# Nanobody edits against a DUF4440 domain-containing protein

The starting design is a 113-residue nanobody that lies across helices and loops of a DUF4440 domain-containing protein from Pseudomonadota. All complexes here are modeled, and all binding outcomes are predictions drawn from those models.

Target: MAVGAVHLPLLDHVLEALLHPSFREFGRSGAHYTRQEIVDSVSTQDVTAVIWSQDFAVEALAENLALLTYRSARVNEQGQLERHTNRASLWQRTDGGWKMRFHQGTATSGFEKQADSLSKKKLLPHYPRPERPIWPSTPK

Starting design: DVQLVESGGGLVQPGGSLRLSCAASESSLFPNNIAWYRQGPGEQRELVAVITFLGDEFYADSVKGRFTISRDNAKNMVYLLMSNLRPEDTAVYYCNRLLSGPWGQGTQVTVSS

This is the structural model for those sequences.
């Protein structure tokens, strides 16, 4: 119920701004998802899930192309990290701004939760650097 | 901390203005996509504005031209400036990382003549 209310036209518009038309994802489970499947999945997901992310790194591969890597985990009701995932996103600059071209999650062993640093040393002003995932993982 | 805190609501006459605030205590809001939602009496919660980590702003058609989302990285705050308020804007307003929980208590906005 609560999650369904956020699939209104505004959410679709935001997703169109953030996702490249050719966007694809390899999910944490190894499944391949098309852009439309991700859009549909976000529209139906339970947003009560809490995701922790850390270890962001951005690398400019070209003037219009950036690689973002980080690690994420789900925060359970006890505040513990689970479902630890290495994440990579390829971002491509278009006339409409930077758009996510590709995302991959890969299951990994646990890591220690590190405080979300306020340090800006690793962040380049002109490249995307999400501190946290903006949409849930697709279901297993 | 994961939960964000909303403030700035109140009672206002039609045509008035309010500025809502969204804060986190220890985590930077800067690299996150932040959204304002609202839920009116007996209604489903709806997304009204988004500011992305890249600075792009998005608004629901019902508030476009009247509401402005913004951020102040030095103060670690996100704001929703609401202008030309109407009775249908009456709701509890929530901020959160886009598509993320948990929800805070929200801040009540009441527009009444």

Numbering runs sequentially along each chain, without an antibody scheme. The binder's CDR2 covers the target's Val14–Leu18 helical face and reaches its Pro128–Pro130 loop, while CDR1 meets target Leu123 and Glu131. CDR3 touches target Leu11, Val42 and Val47, and the framework lies along the target's N-terminal segment. Each trial edits the working design, the best so far, and is compared with it.

## 1. Arg97Glu

Arg97Glu, in CDR3, is predicted to impair binding. Arg97 has no consistent target contact, yet reversing its charge leaves the complex without a reliable pose. The contacts do not explain why, and Arg97 stays.

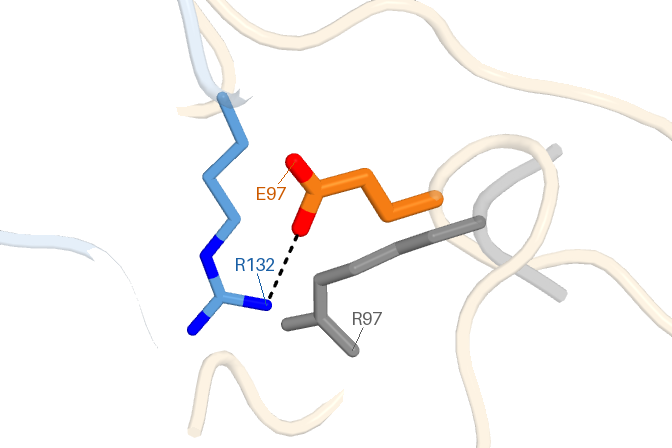
Arg97Glu is shown with target Arg132, with the old side chain gray, the new one orange and target residues blue. Only one of the repeated predictions is pictured each time, with dashes for its possible hydrogen bonds; the description keeps to bonds found in a majority of the models.

## 2. Phe53Glu

In CDR2, Phe53Glu is predicted to be harmful. Phe53 rests against target Trp91, Pro128, Arg129 and Pro130, whereas the glutamate variant cannot be placed with confidence. A carboxylate probably suits these largely nonpolar surfaces poorly, despite the arginine. The edit is dropped.

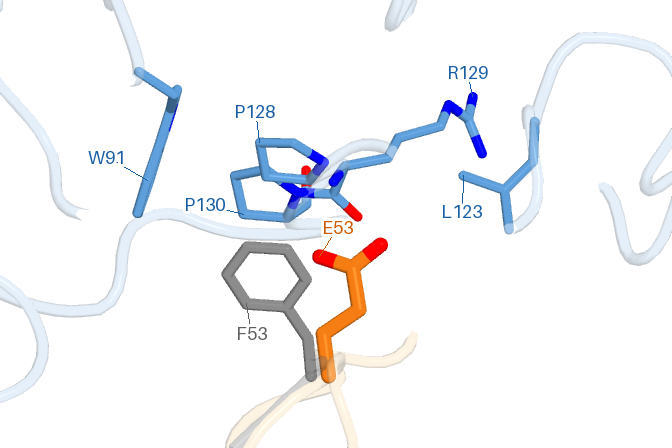
Phe53Glu, laid onto the earlier design's pose, appears with target Trp91 and Pro128–Pro130.

## 3. Phe30Gly

The CDR1 edit Phe30Gly is predicted to be harmless. The ring touches target Leu123 and glycine makes no lasting contact, so that interaction seems to contribute little. With no gain, the working design keeps Phe30.

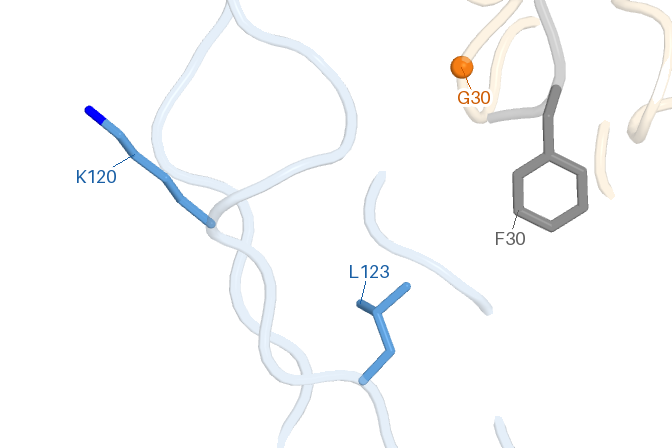
Phe30Gly is shown with target Lys120 and Leu123.

## 4. Asn32His + Ser100Asn

Together, Asn32His + Ser100Asn are predicted to improve binding. In CDR1, His32 only grazes target Glu131, much as Asn32 did. In CDR3, Ser100 merely brushes target Val47 and Ala49, but the longer Asn100 hydrogen-bonds to the backbone of target Ile51, in a strand.

Binder Val2 and Trp103 also gain contacts with target Trp52 and Thr48, respectively, and binder Pro31 trades its packing from Glu131 to Arg129. The new hydrogen bond may contribute, though this trial cannot separate the edits. Both are carried forward.

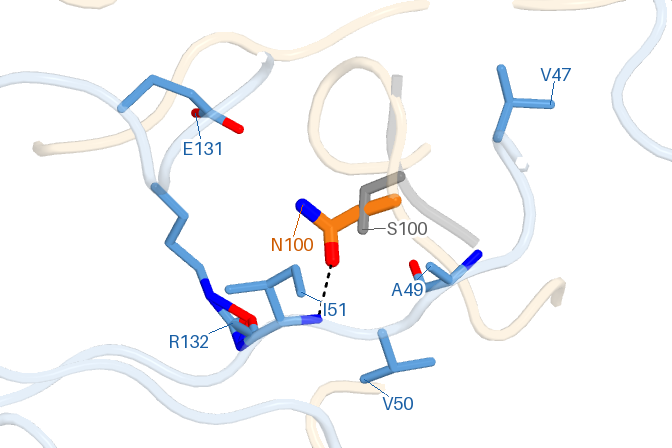
Ser100Asn is shown with target Val47, Ala49, Val50 and Ile51.

## 5. Asn33Asp

Asn33Asp, in CDR1, is predicted to impair binding severely. Asn33 lies against target Glu131 and forms a backbone hydrogen bond with it, while the aspartate variant has no dependable pose. Since the side chains are similar in shape, repulsion from Glu131 is a likely cause. Asn33 remains.

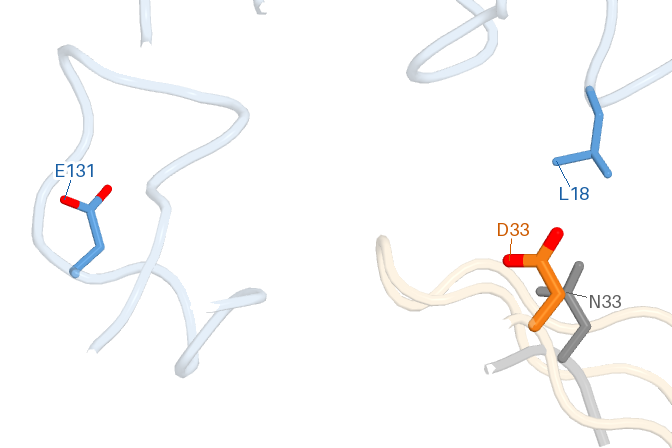
Asn33Asp is shown with target Leu18 and Glu131.

## 6. Asn100Asp

For Asn100Asp in CDR3, the predicted effect is harmful. The hydrogen bond to target Ile51 disappears, and Asp100 finds no stable partner. As the pose shifts, binder Gly101, Pro102 and Trp103 lose contacts along target Thr48–Val50, while CDR2 gains others at Trp91 and Trp98. Aspartate lacks the amide's hydrogen-bond donor, which suggests that this group helps hold CDR3 in place. Asn100 is retained.

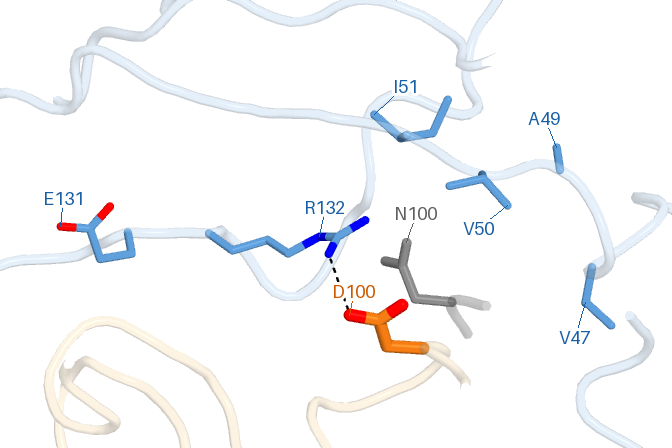
Asn100Asp is shown with target Val47, Ala49, Val50 and Ile51.

## 7. Leu54Phe

Leu54Phe, in CDR2, is predicted to leave binding about the same. The larger ring keeps leucine's contact with target Pro128 and adds Pro130 and Arg132. However, the pose moves and binder Pro31 loses target Arg129, so the changes may cancel. The edit is not adopted.

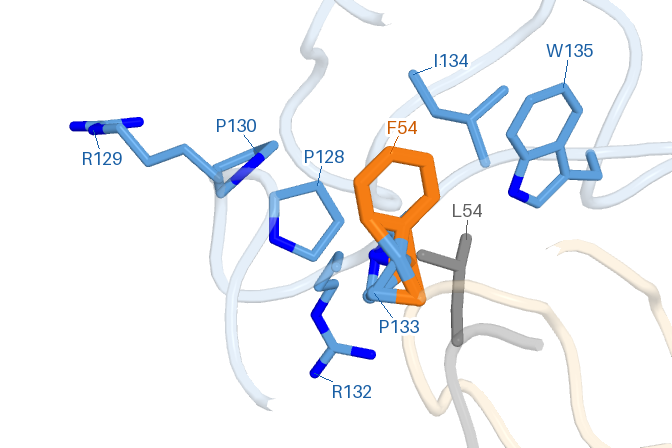
Leu54Phe is shown with the target's Pro128–Trp135 segment.

## 8. Phe58Tyr + Tyr59Pro

The CDR2 pair Phe58Tyr + Tyr59Pro is predicted to impair binding. Tyr58 keeps the phenylalanine's contacts with target His13, Val14 and Ala17 but loses Leu10, which either residue at binder position 59 only skims. The pose shifts, and binder Trp103 leaves target Thr48. The added hydroxyl or proline's backbone constraint could be responsible, and neither edit is kept.

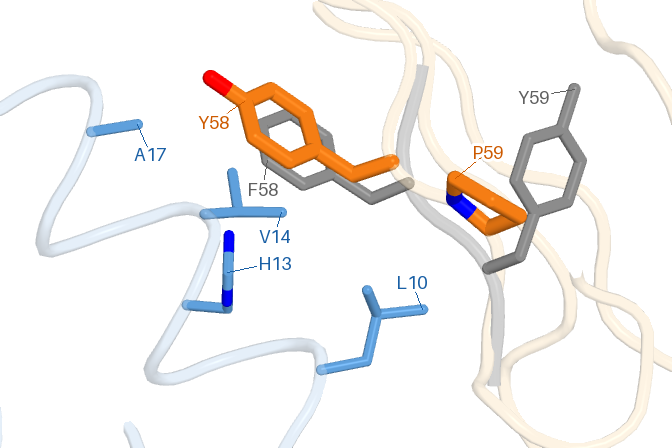
Phe58Tyr + Tyr59Pro is shown with target Leu10, His13, Val14 and Ala17.

## 9. Phe53Met

Phe53Met, in CDR2, is predicted to be helpful. Methionine gives up the ring's contacts with target Trp91, Pro128 and Arg129, keeps Pro130 and adds Glu131. Nearby, binder Thr52 gains target Leu18 and binder Leu54 gains Trp98, although binder Pro31 and Trp103 lose Arg129 and Thr48. A flexible side chain that is still nonpolar, unlike glutamate, may let CDR2 settle more closely. Met53 joins the working design.

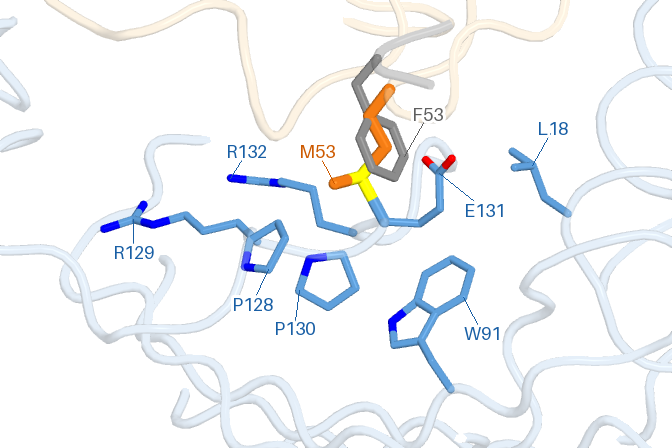
Phe53Met is shown with target Leu18, Trp91 and Pro128–Arg132.

## 10. Leu99Ala

A large impairment of binding is predicted for Leu99Ala in CDR3. Leucine nestles among target Leu8, Leu11, Val42 and Val47, a hydrophobic cluster that alanine scarcely reaches. The pose shifts, breaking binder Asn100's bond to Ile51 and binder Val2's contact with Trp52, though binder Leu47 gains target Leu11. Leu99 appears to anchor the loop, and it stays.

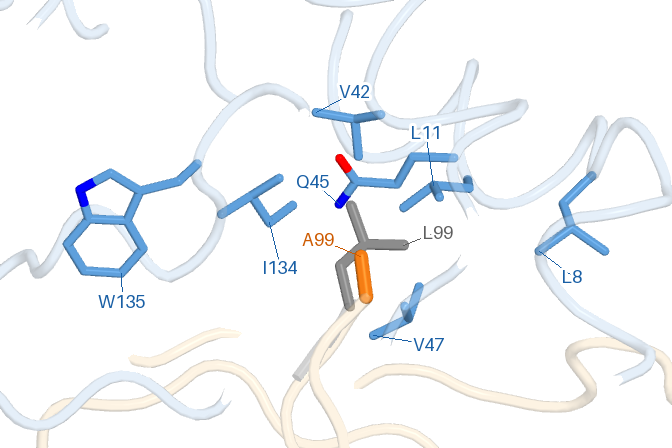
Leu99Ala is shown with target Leu8, Leu11, Val42 and Val47.

## 11. Val50Ile + Leu54Lys

Val50Ile + Leu54Lys, both in CDR2, are predicted to be harmful. Ile50 touches target Leu10 and Val14, just as valine does. Lys54 keeps leucine's contact with target Trp98, adds Leu18 and hydrogen-bonds to the backbones of Ala17 and Trp98. The shifted pose also brings new contacts at target Met1 and Leu11. These gains do not explain the outcome, although partly burying a charge could be costly. Both edits are discarded.

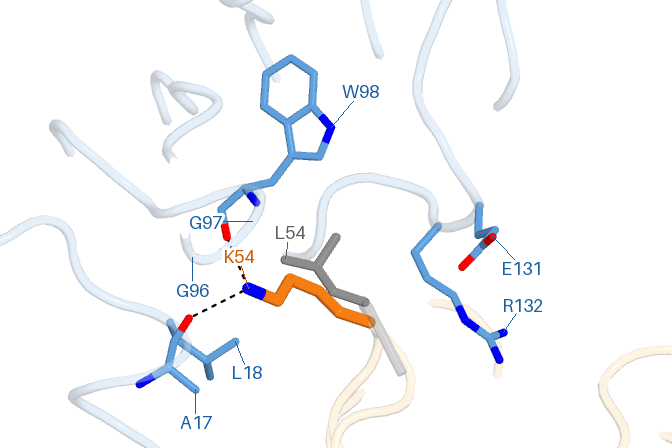
Leu54Lys is shown with target Ala17, Leu18 and Trp98.

## 12. Met53Phe + Asn100Ser

Met53Phe + Asn100Ser restores two starting residues and is predicted to impair binding greatly. Phe53 sits against target Leu18 and Trp91 instead of Pro130 and Glu131. Ser100 lacks the hydrogen bond to target Ile51, and binder Leu99 loses target Val47. The result agrees with trials 6 and 9, though it cannot apportion the loss. The working design is unchanged.

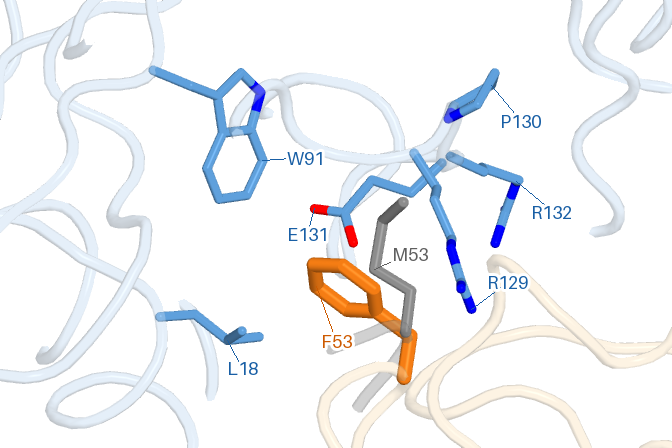
Met53Phe is shown with target Leu18, Trp91 and Arg129–Arg132.

## 13. Ser27Gly

In CDR1, Ser27Gly is predicted to be harmful. Serine lightly touches target Asp116, and glycine just as lightly touches Ala115. These contacts do not account for the loss, which may reflect a more flexible loop. Ser27 is kept.

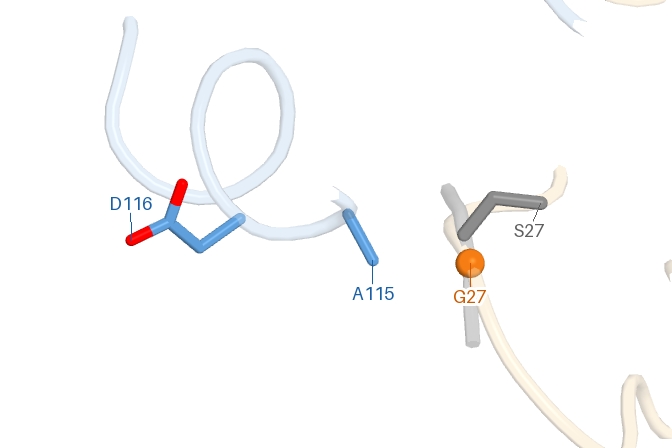
Ser27Gly is shown with target Ala115 and Asp116.

## 14. Pro31Tyr

Binding is predicted to improve with Pro31Tyr in CDR1. By this stage, Pro31 rests against target Phe56. Tyrosine keeps that contact and extends to Leu68, Lys121 and Arg129, while binder Ser27 gains target Trp52. The long aromatic side chain probably suits a site combining hydrophobic residues with the aliphatic stems of basic ones. The edit is carried forward.

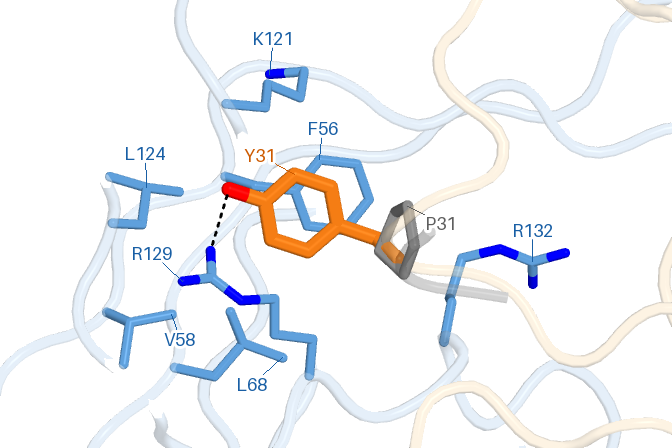
Pro31Tyr is shown with target Phe56, Leu68, Lys121 and Arg129.

## 15. Phe30Ser + Tyr31Ile

The CDR1 edits Phe30Ser + Tyr31Ile are predicted to impair binding. Ser30 loses the contact that Phe30 now makes with target Arg129. Ile31 retains only a faint touch on target Phe56, and binder Ser27 loses Trp52. Trial 3 points toward the loss of tyrosine as the larger cost, but Phe30 had a different partner there. Neither edit is adopted.

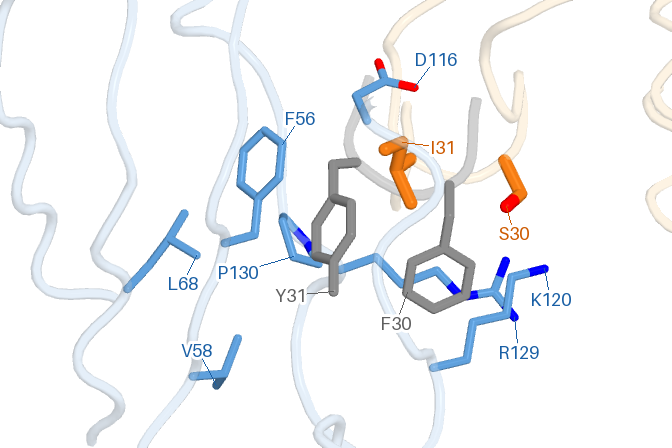
Phe30Ser + Tyr31Ile is shown with target Phe56, Leu68 and Arg129.

## 16. Tyr31Glu

Tyr31Glu, in CDR1, is predicted to be harmful. Glutamate still meets target Phe56 but loses Leu68, Lys121 and Arg129, and its charge lies close to target Asp116. Reduced packing and repulsion probably both contribute, so Tyr31 stays.

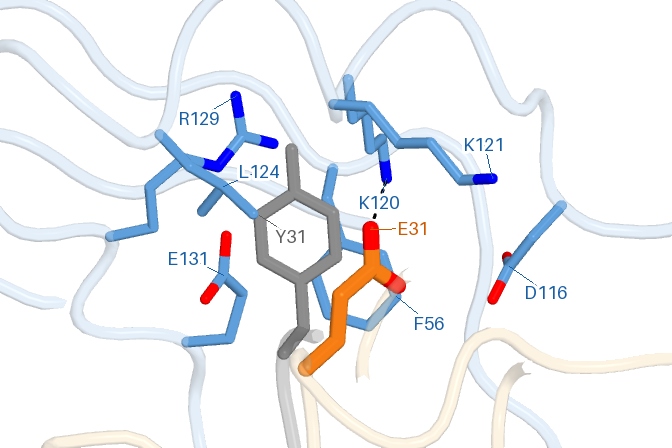
Tyr31Glu is shown with target Phe56, Asp116, Lys121 and Arg129.

## The final design and what the target favors

The best design, from trial 14, carries Pro31Tyr + Asn32His + Phe53Met + Ser100Asn. It has a confidently modeled interface and is predicted to bind far better than the starting design.

Final design: DVQLVESGGGLVQPGGSLRLSCAASESSLFYHNIAWYRQGPGEQRELVAVITMLGDEFYADSVKGRFTISRDNAKNMVYLLMSNLRPEDTAVYYCNRLLNGPWGQGTQVTVSS

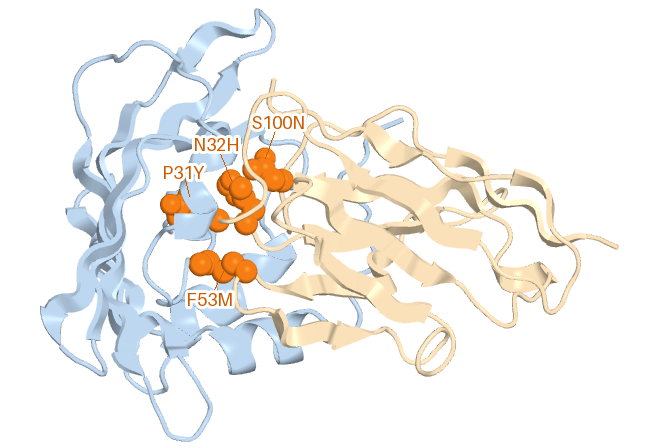
The final complex has the target in pale blue, the binder in pale orange and the side chains that differ from the start as orange spheres.

In CDR3, the predictions favor a bulky aliphatic residue at binder position 99, against target Leu8 and Leu11. They also favor a neutral amide at 100 that bonds to the target's Ile51 backbone. In CDR1, they favor tyrosine at 31, reaching from target Phe56 and Leu68 to Lys121 and Arg129, and neutral asparagine at 33 beside target Glu131.

In CDR2, flexible, nonpolar methionine at 53 is preferred against target Pro128–Pro130, and position 54 tolerates leucine or phenylalanine. Binder Val50 and Phe58 cover the helix around target Val14, though neither was edited alone.

The predictions disfavor acidic residues at binder positions 31, 33, 53, 97 and 100, alanine at 99 and glycine at 27. Additional contacts do not by themselves improve predicted binding, as the trials that shift the pose while adding contacts at position 54 show.